Antibody variants against an anti-sigma factor antagonist

Target, the anti-sigma factor antagonist: MHVAQHGQVCLITVRGEMDYDDAEAFQAAWDAADRAALPTTAVDLTQVTFGDSMLLGALLNARRRHEADGRDLILVGPLQPAVTRLLAVTGMHDYFTIADTGPAPIS

Starting antibody Fv, numbered sequentially along each chain: VH: QITLKESGPTLVKPTQTLTLTCTFSGFSLSTEAIFISWIRQPPGKALEWLASILGDVIKSNNPSLKSRLTVTKDTSKNQVVLTMTNMDPVDTATYYCARNGGGFRLPLLVAVWGQGTLVTVSS VL: DIQMTQSPSSLSTSVGDRVTITCRASQGISNKLAWYQQKPGKAPKLLIYAASSLQSGVASRFSGSGSGTDFTFTISSLQPEDVATYFCQQHYSTPLTFGQGTKLEIK

Modelled complex:
Amino acid sequence: MHVAQHGQVCLITVRGEMDYDDAEAFQAAWDAADRAALPTTAVDLTQVTFGDSMLLGALLNARRRHEADGRDLILVGPLQPAVTRLLAVTGMHDYFTIADTGPAPIS
Amino acid sequence: QITLKESGPTLVKPTQTLTLTCTFSGFSLSTEAIFISWIRQPPGKALEWLASILGDVIKSNNPSLKSRLTVTKDTSKNQVVLTMTNMDPVDTATYYCARNGGGFRLPLLVAVWGQGTLVTVSS
Amino acid sequence: DIQMTQSPSSLSTSVGDRVTITCRASQGISNKLAWYQQKPGKAPKLLIYAASSLQSGVASRFSGSGSGTDFTFTISSLQPEDVATYFCQQHYSTPLTFGQGTKLEIK
């Protein structure tokens, strides 16, 4: 999990399978975004291959933090099928702004 | 008061590359993180989204046109530039730049439009 | 891609009449729906965002409702200056997509 600043955007890149063992890494990433205090945080989920209720909880927590501070949260897609399914079956897809950056992953 | 102004050629020949510039007044691209979009409207037809850019990091292009489109930001000039390659008569349209945003959690709302510029593609 | 379908494509009615235009999304978009007015030779003007929120400076005879996939735009009492094309736009995800428009004329 990687946190970087690109102008006025805080970019958080997430890769691989996300489960219960990743909860502290998400909290550290959200804390870093809060400290940066940039107007927009973009969470790149394009390389996330699996997620469960912990991933959803982490994303909802990020949403609450940004809402409280008047900052925008954007999820960067295209989302992989497992993540799309997670948001769809929980009814939480509508809670997020999703911006696709182009065609499906190239390799 | 926020204003957007499109500038560039009004006539291009088929196969040429179109370059349009959007210049912003009343806000700064260096201090704001909002989507800027390019949208076109062929005469008498529906609006078509072309591309959006947020900062230097997130660029989203219409998939049907993505190989032809490049969007860049020049913060020092407070400008966003659209480049569209291999123009064809079907690309004749009014081209708009627009500022997205409309408050918290509405980053994809197209809130403020430029006046538009008609680009005619003809031999 | 989220397809937006407007109905009707054109409408001719009298000053003082109630006007109703509908927009349907091909999938759920929450309340992320905007309505625009466009007069000939002019840029679109935002009237309604988030399905039902009236943009500042817009007359109160304009209103919107709906969520999910089905949305309605209403002019409570048509005025002569309301002659224009009206269209919806989803602001839920990229690619951004627009309805084909409804041309409104006065009889």

All structures and changes in binding described here are predicted, not measured.

1. Q: Would you expect heavy phenylalanine 35 to arginine, with heavy arginine 105 to glutamine, to loosen the hold of the starting template? A: Yes, the predicted hold loosens greatly. In the template, heavy Phe35 (CDR-H1) rests on target Ile74, and heavy Arg105 (CDR-H3) forms a salt bridge with target Glu67. The candidate has no reliable pose, and neither mutation can be blamed alone.

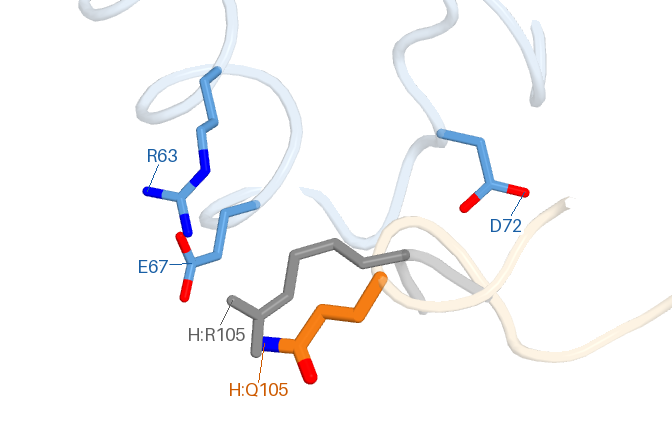
Heavy arginine 105 to glutamine, overlaid on the template's pose near target Arg63, Glu67 and Asp72, with the old side chain gray, the new orange and target residues blue. Dashes in these pictures mark polar contacts in a single prediction; the description keeps to bonds found in a majority of the models.

2. Q: What happens to affinity when heavy leucine 54 to phenylalanine is introduced? A: Predicted affinity falls sharply. Heavy Leu54 (CDR-H2) lies against target Val9, and the candidate cannot be placed with confidence. The ring may be too bulky for this spot.

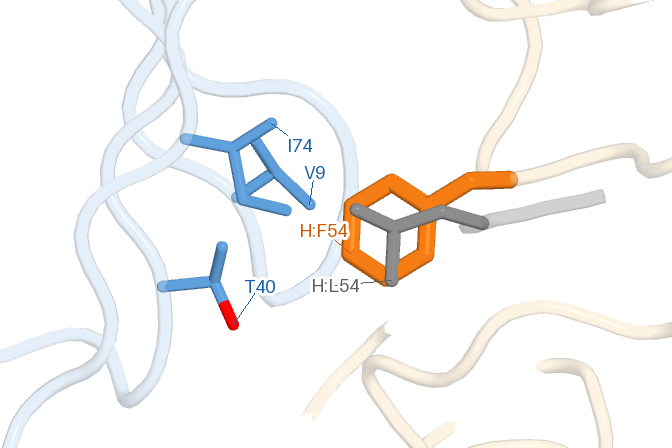
Heavy leucine 54 to phenylalanine, with target Val9, Thr40 and Ile74.

3. Q: How would you rate heavy proline 107 to glutamine? A: Highly beneficial, by prediction, and this becomes the template. The CDR-H3 proline touches target Ile74 and Thr97. Glutamine keeps the Ile74 contact and hydrogen-bonds to target Asp72 and Thr97, which proline's side chain cannot do. These bonds probably help, though the pose also shifts, letting the heavy Gly103 backbone bond to target Asp72.

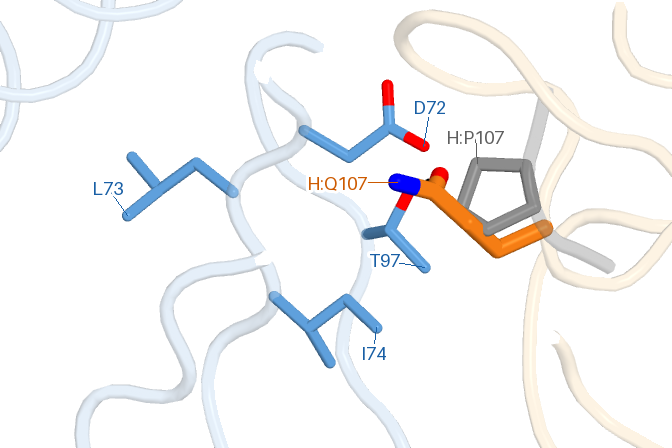
Heavy proline 107 to glutamine, with target Asp72, Ile74 and Thr97.

4. Q: Would you expect heavy leucine 54 to tyrosine, with heavy aspartate 56 to histidine, to loosen the hold? A: Yes, the modelled hold is far looser. In the template, these CDR-H2 residues respectively touch target Val9 and hydrogen-bond to target His6. No dependable pose emerges. Given candidate 2, the ring at heavy 54 is a suspect, but histidine may contribute.

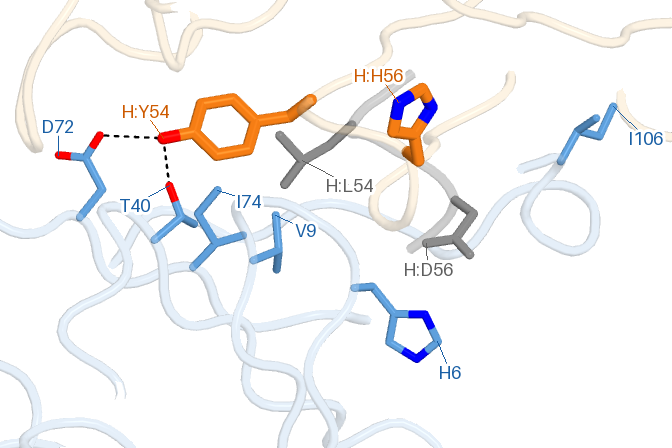
Heavy leucine 54 to tyrosine and aspartate 56 to histidine, with target His6 and Val9.

5. Q: What happens to affinity with heavy alanine 33 to tyrosine? A: Computed affinity drops steeply. Heavy Ala33 (CDR-H1) sits against target Gln8, and its backbone bonds to target Thr40. The candidate's placement is uncertain, but such a close approach may leave no room for tyrosine.

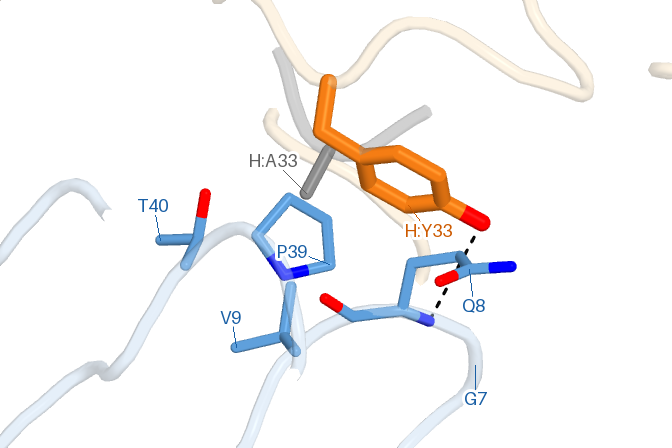
Heavy alanine 33 to tyrosine, with target Gln8 and Thr40.

6. Q: How would you rate heavy isoleucine 58 to aspartate? A: Very harmful to predicted binding. Heavy Ile58 (CDR-H2) nestles against target Val76, Ala99 and Thr101, while the candidate finds no convincing pose. Burying a charge on this largely nonpolar patch is probably costly.

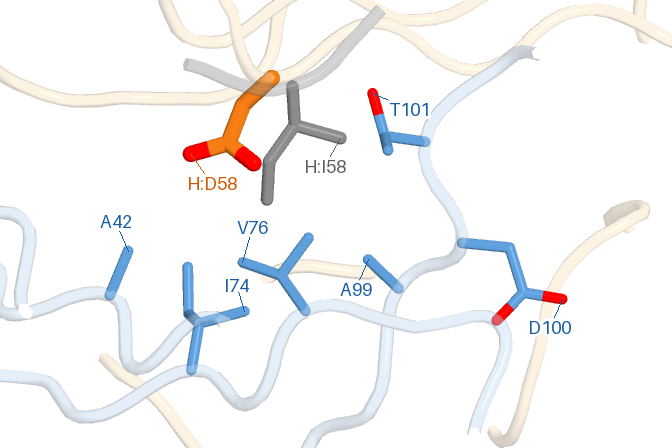
Heavy isoleucine 58 to aspartate, overlaid on the template's pose near target Val76, Ala99 and Thr101.

7. Q: Would you expect heavy alanine 33 to glycine to loosen the hold? A: Yes, it is predicted to loosen. The backbone bond to target Thr40 survives, but the packing against target Gln8 goes with the methyl group. With candidate 5, this suggests a small side chain fits better than a large one or none.

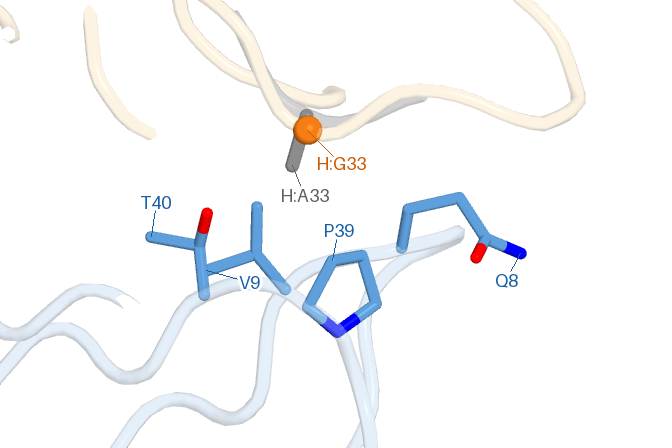
Heavy alanine 33 to glycine, with target Gln8 and Thr40.

8. Q: What happens to affinity with heavy leucine 54 to lysine and heavy leucine 108 to tyrosine? A: Modelled affinity falls a long way. Lysine leaves target Val9 for a hydrogen bond to target Thr40 and a salt bridge with target Asp72. Tyrosine, in CDR-H3, stays on target Thr97 and adds a bond to the target Ile98 backbone. Heavy Ile58 also leaves target Val76, so lost packing may outweigh the new bonds, though the mutations' effects cannot be separated.

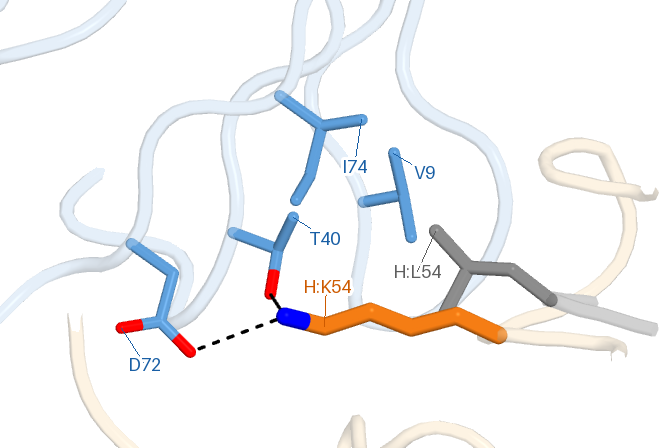
Heavy leucine 54 to lysine, with target Val9, Thr40 and Asp72.

9. Q: How would you rate light serine 93 to arginine? A: Beneficial to predicted binding, and it joins the template. The CDR-L3 serine only grazes target Ile98. Arginine lies along that residue and hydrogen-bonds to the backbone of target His93 and Phe96, so its longer reach probably explains the gain.

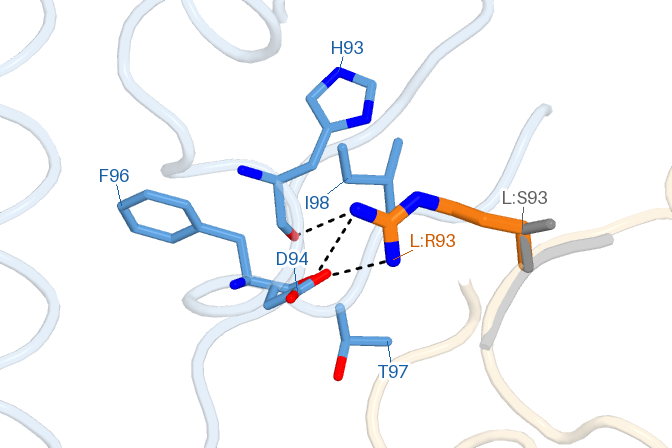
Light serine 93 to arginine, with target His93, Phe96 and Ile98.

10. Q: Would you expect heavy glutamine 107 to proline to loosen the hold? A: Yes, the computed hold loosens greatly. Proline still touches target Ile74 and Thr97, but the hydrogen bond to the latter disappears, as does the one from heavy Gly103 to target Asp72. Packing alone seems a poor substitute here.

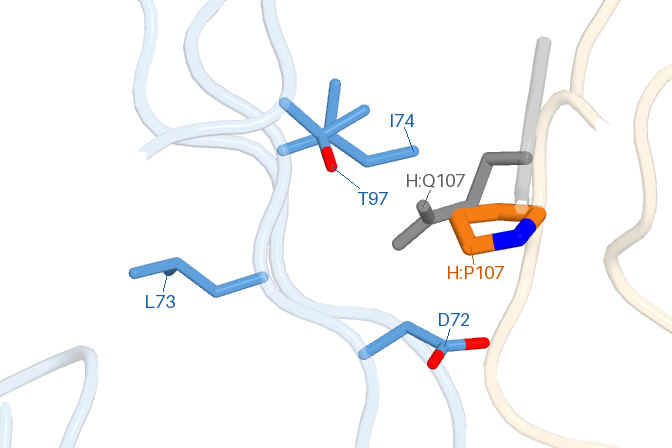
Heavy glutamine 107 to proline, with target Asp72, Ile74 and Thr97.

11. Q: What happens to affinity with light tyrosine 92 to lysine? A: Predicted affinity falls sharply. The CDR-L3 tyrosine hydrogen-bonds to target Asp94. Lysine touches that residue without the bond, and pairs backbone to backbone with target Ile98. Light Arg93 loses its bonds to target His93 and Phe96, and heavy Gln107 its bond to target Thr97. This wider disruption may explain the drop.

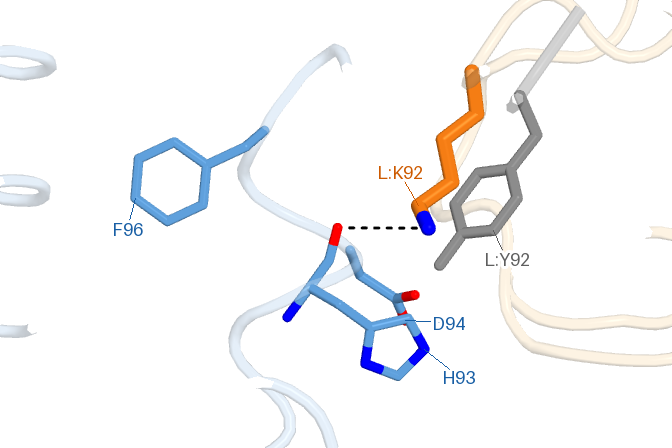
Light tyrosine 92 to lysine, with target His93, Asp94 and Phe96.

12. Q: How would you rate heavy aspartate 56 to isoleucine? A: Harmful, by prediction. Aspartate touches and hydrogen-bonds to target His6, whereas isoleucine merely brushes target Gly7. Neighbouring heavy Val57 and Ile58 also lose some packing. The histidine seems to favor a polar partner.

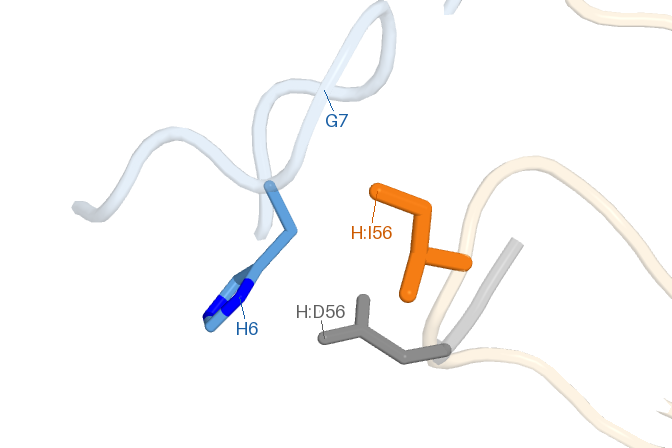
Heavy aspartate 56 to isoleucine, with target His6 and Gly7.

13. Q: Would you expect heavy phenylalanine 104 to glutamate to loosen the hold? A: No, the predicted hold is about the same, and the template stays. Heavy Phe104 (CDR-H3) leans on target Arg63 and Glu67, and its backbone bonds to target Asp72. Glutamate scarcely reaches that aspartate. Heavy Ala33 gains a backbone bond to target Thr40, but the contacts do not clearly explain the tolerance.

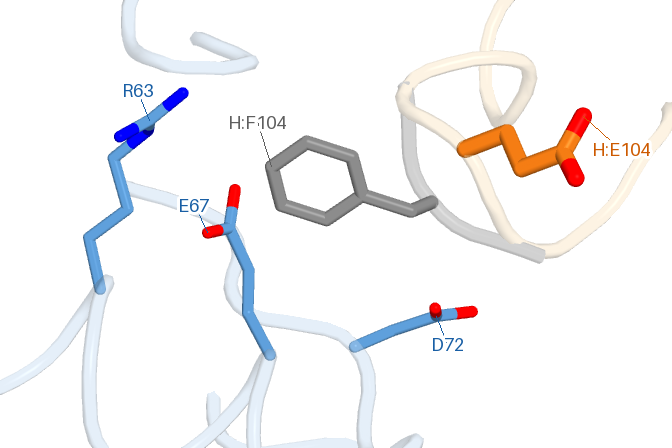
Heavy phenylalanine 104 to glutamate, with target Arg63, Glu67 and Asp72.

14. Q: What happens to affinity with heavy serine 60 to isoleucine? A: Computed affinity falls. The CDR-H2 serine hydrogen-bonds to the target Asp100 backbone. Isoleucine, lacking a hydroxyl, instead presses against target Ala99 and Asp100, while heavy Ile58 loses target Val76 and Ala99. The added bulk may displace that neighbour.

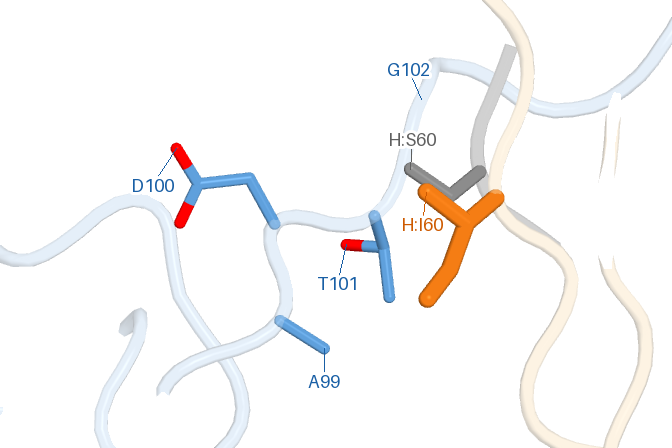
Heavy serine 60 to isoleucine, with target Ala99 and Asp100.

15. Q: How would you rate light lysine 32 to asparagine with light tyrosine 92 to glutamine? A: Beneficial to modelled binding, and both enter the template. In CDR-L1, lysine has no lasting contact and asparagine only skims target Asp94. Glutamine gives up tyrosine's bond to that aspartate, pairs with the target Ile98 backbone, and takes over light Arg93's bonds to the backbone of target His93 and Phe96. The lysine in candidate 11 does not replace those bonds, which may explain the contrast, but neither mutation here is tested alone.

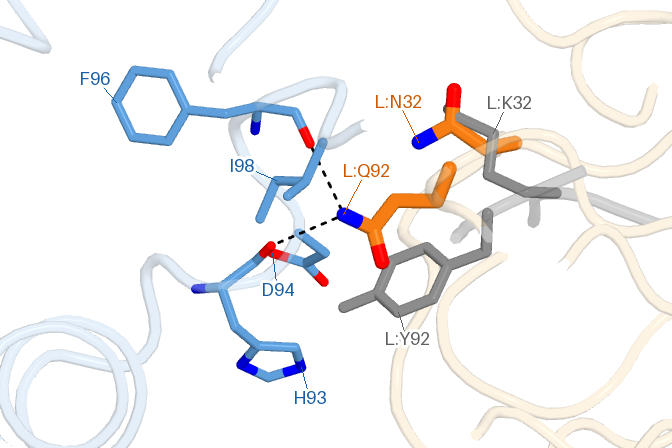
Light tyrosine 92 to glutamine and lysine 32 to asparagine, with target His93, Asp94, Phe96 and Ile98.

16. Q: Would you expect heavy phenylalanine 104 to glutamate to loosen this template's hold? A: Yes, the predicted hold loosens. The ring now covers target His66 as well as Arg63 and Glu67, whereas glutamate makes no stable contact. Heavy Arg105 and Gln107 also lose bonds to target Asp94 and Thr97, respectively. Set beside candidate 13, this suggests that a mutation's cost depends on its template.

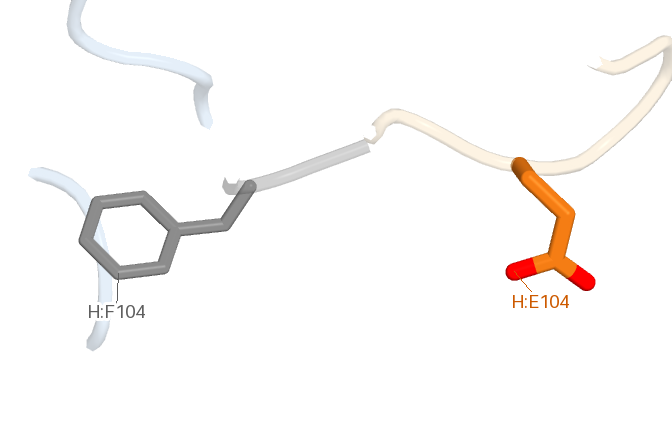
Heavy phenylalanine 104 to glutamate, with the template overlaid on the candidate's pose.

Candidate 15 is the best overall, with a confidently modelled interface and far better predicted binding than the start. It carries heavy proline 107 to glutamine and, in the light chain, lysine 32 to asparagine, tyrosine 92 to glutamine and serine 93 to arginine.

Final sequence: VH: QITLKESGPTLVKPTQTLTLTCTFSGFSLSTEAIFISWIRQPPGKALEWLASILGDVIKSNNPSLKSRLTVTKDTSKNQVVLTMTNMDPVDTATYYCARNGGGFRLQLLVAVWGQGTLVTVSS VL: DIQMTQSPSSLSTSVGDRVTITCRASQGISNNLAWYQQKPGKAPKLLIYAASSLQSGVASRFSGSGSGTDFTFTISSLQPEDVATYFCQQHQRTPLTFGQGTKLEIK

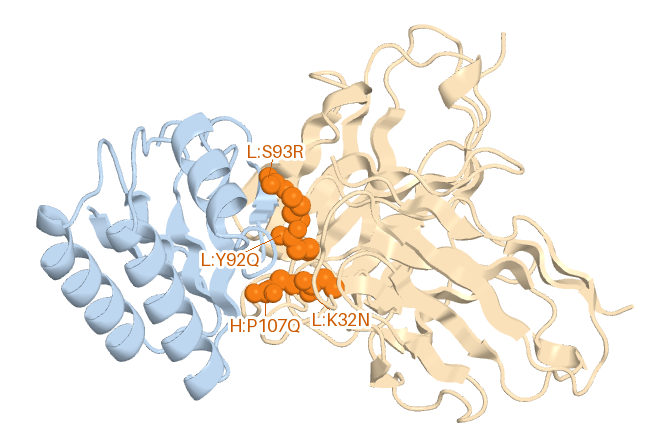
The final complex, with the target pale blue, the binder pale orange and side chains that differ from the start as orange spheres.

What does this target want from a binder? The predictions favor hydrogen-bonding side chains that reach its backbone and polar groups. Heavy Gln107 links target Leu73 and Thr97. Light Gln92, introduced alongside light Asn32, bonds along the target backbone at His93, Phe96 and Ile98, while light Arg93 ends up resting on target Ile98 and forming a salt bridge with target Asp100.

They also favor closely fitted nonpolar side chains: heavy Ala33 on target Gln8, heavy Leu54 on target Val9, and heavy Ile58 on target Val76 and Ala99. Beside these, the small polar heavy Asp56 and Ser60 suit target His6 and Asp100. In the final design, the heavy Phe104 ring is worth keeping against the target helix.

The predictions disfavor bulk or glycine at heavy 33, a ring at heavy 54, aspartate at heavy 58, isoleucine at heavy 56 or 60, proline at heavy 107 and lysine at light 92. They also suggest weighing each new contact against what its neighbours lose.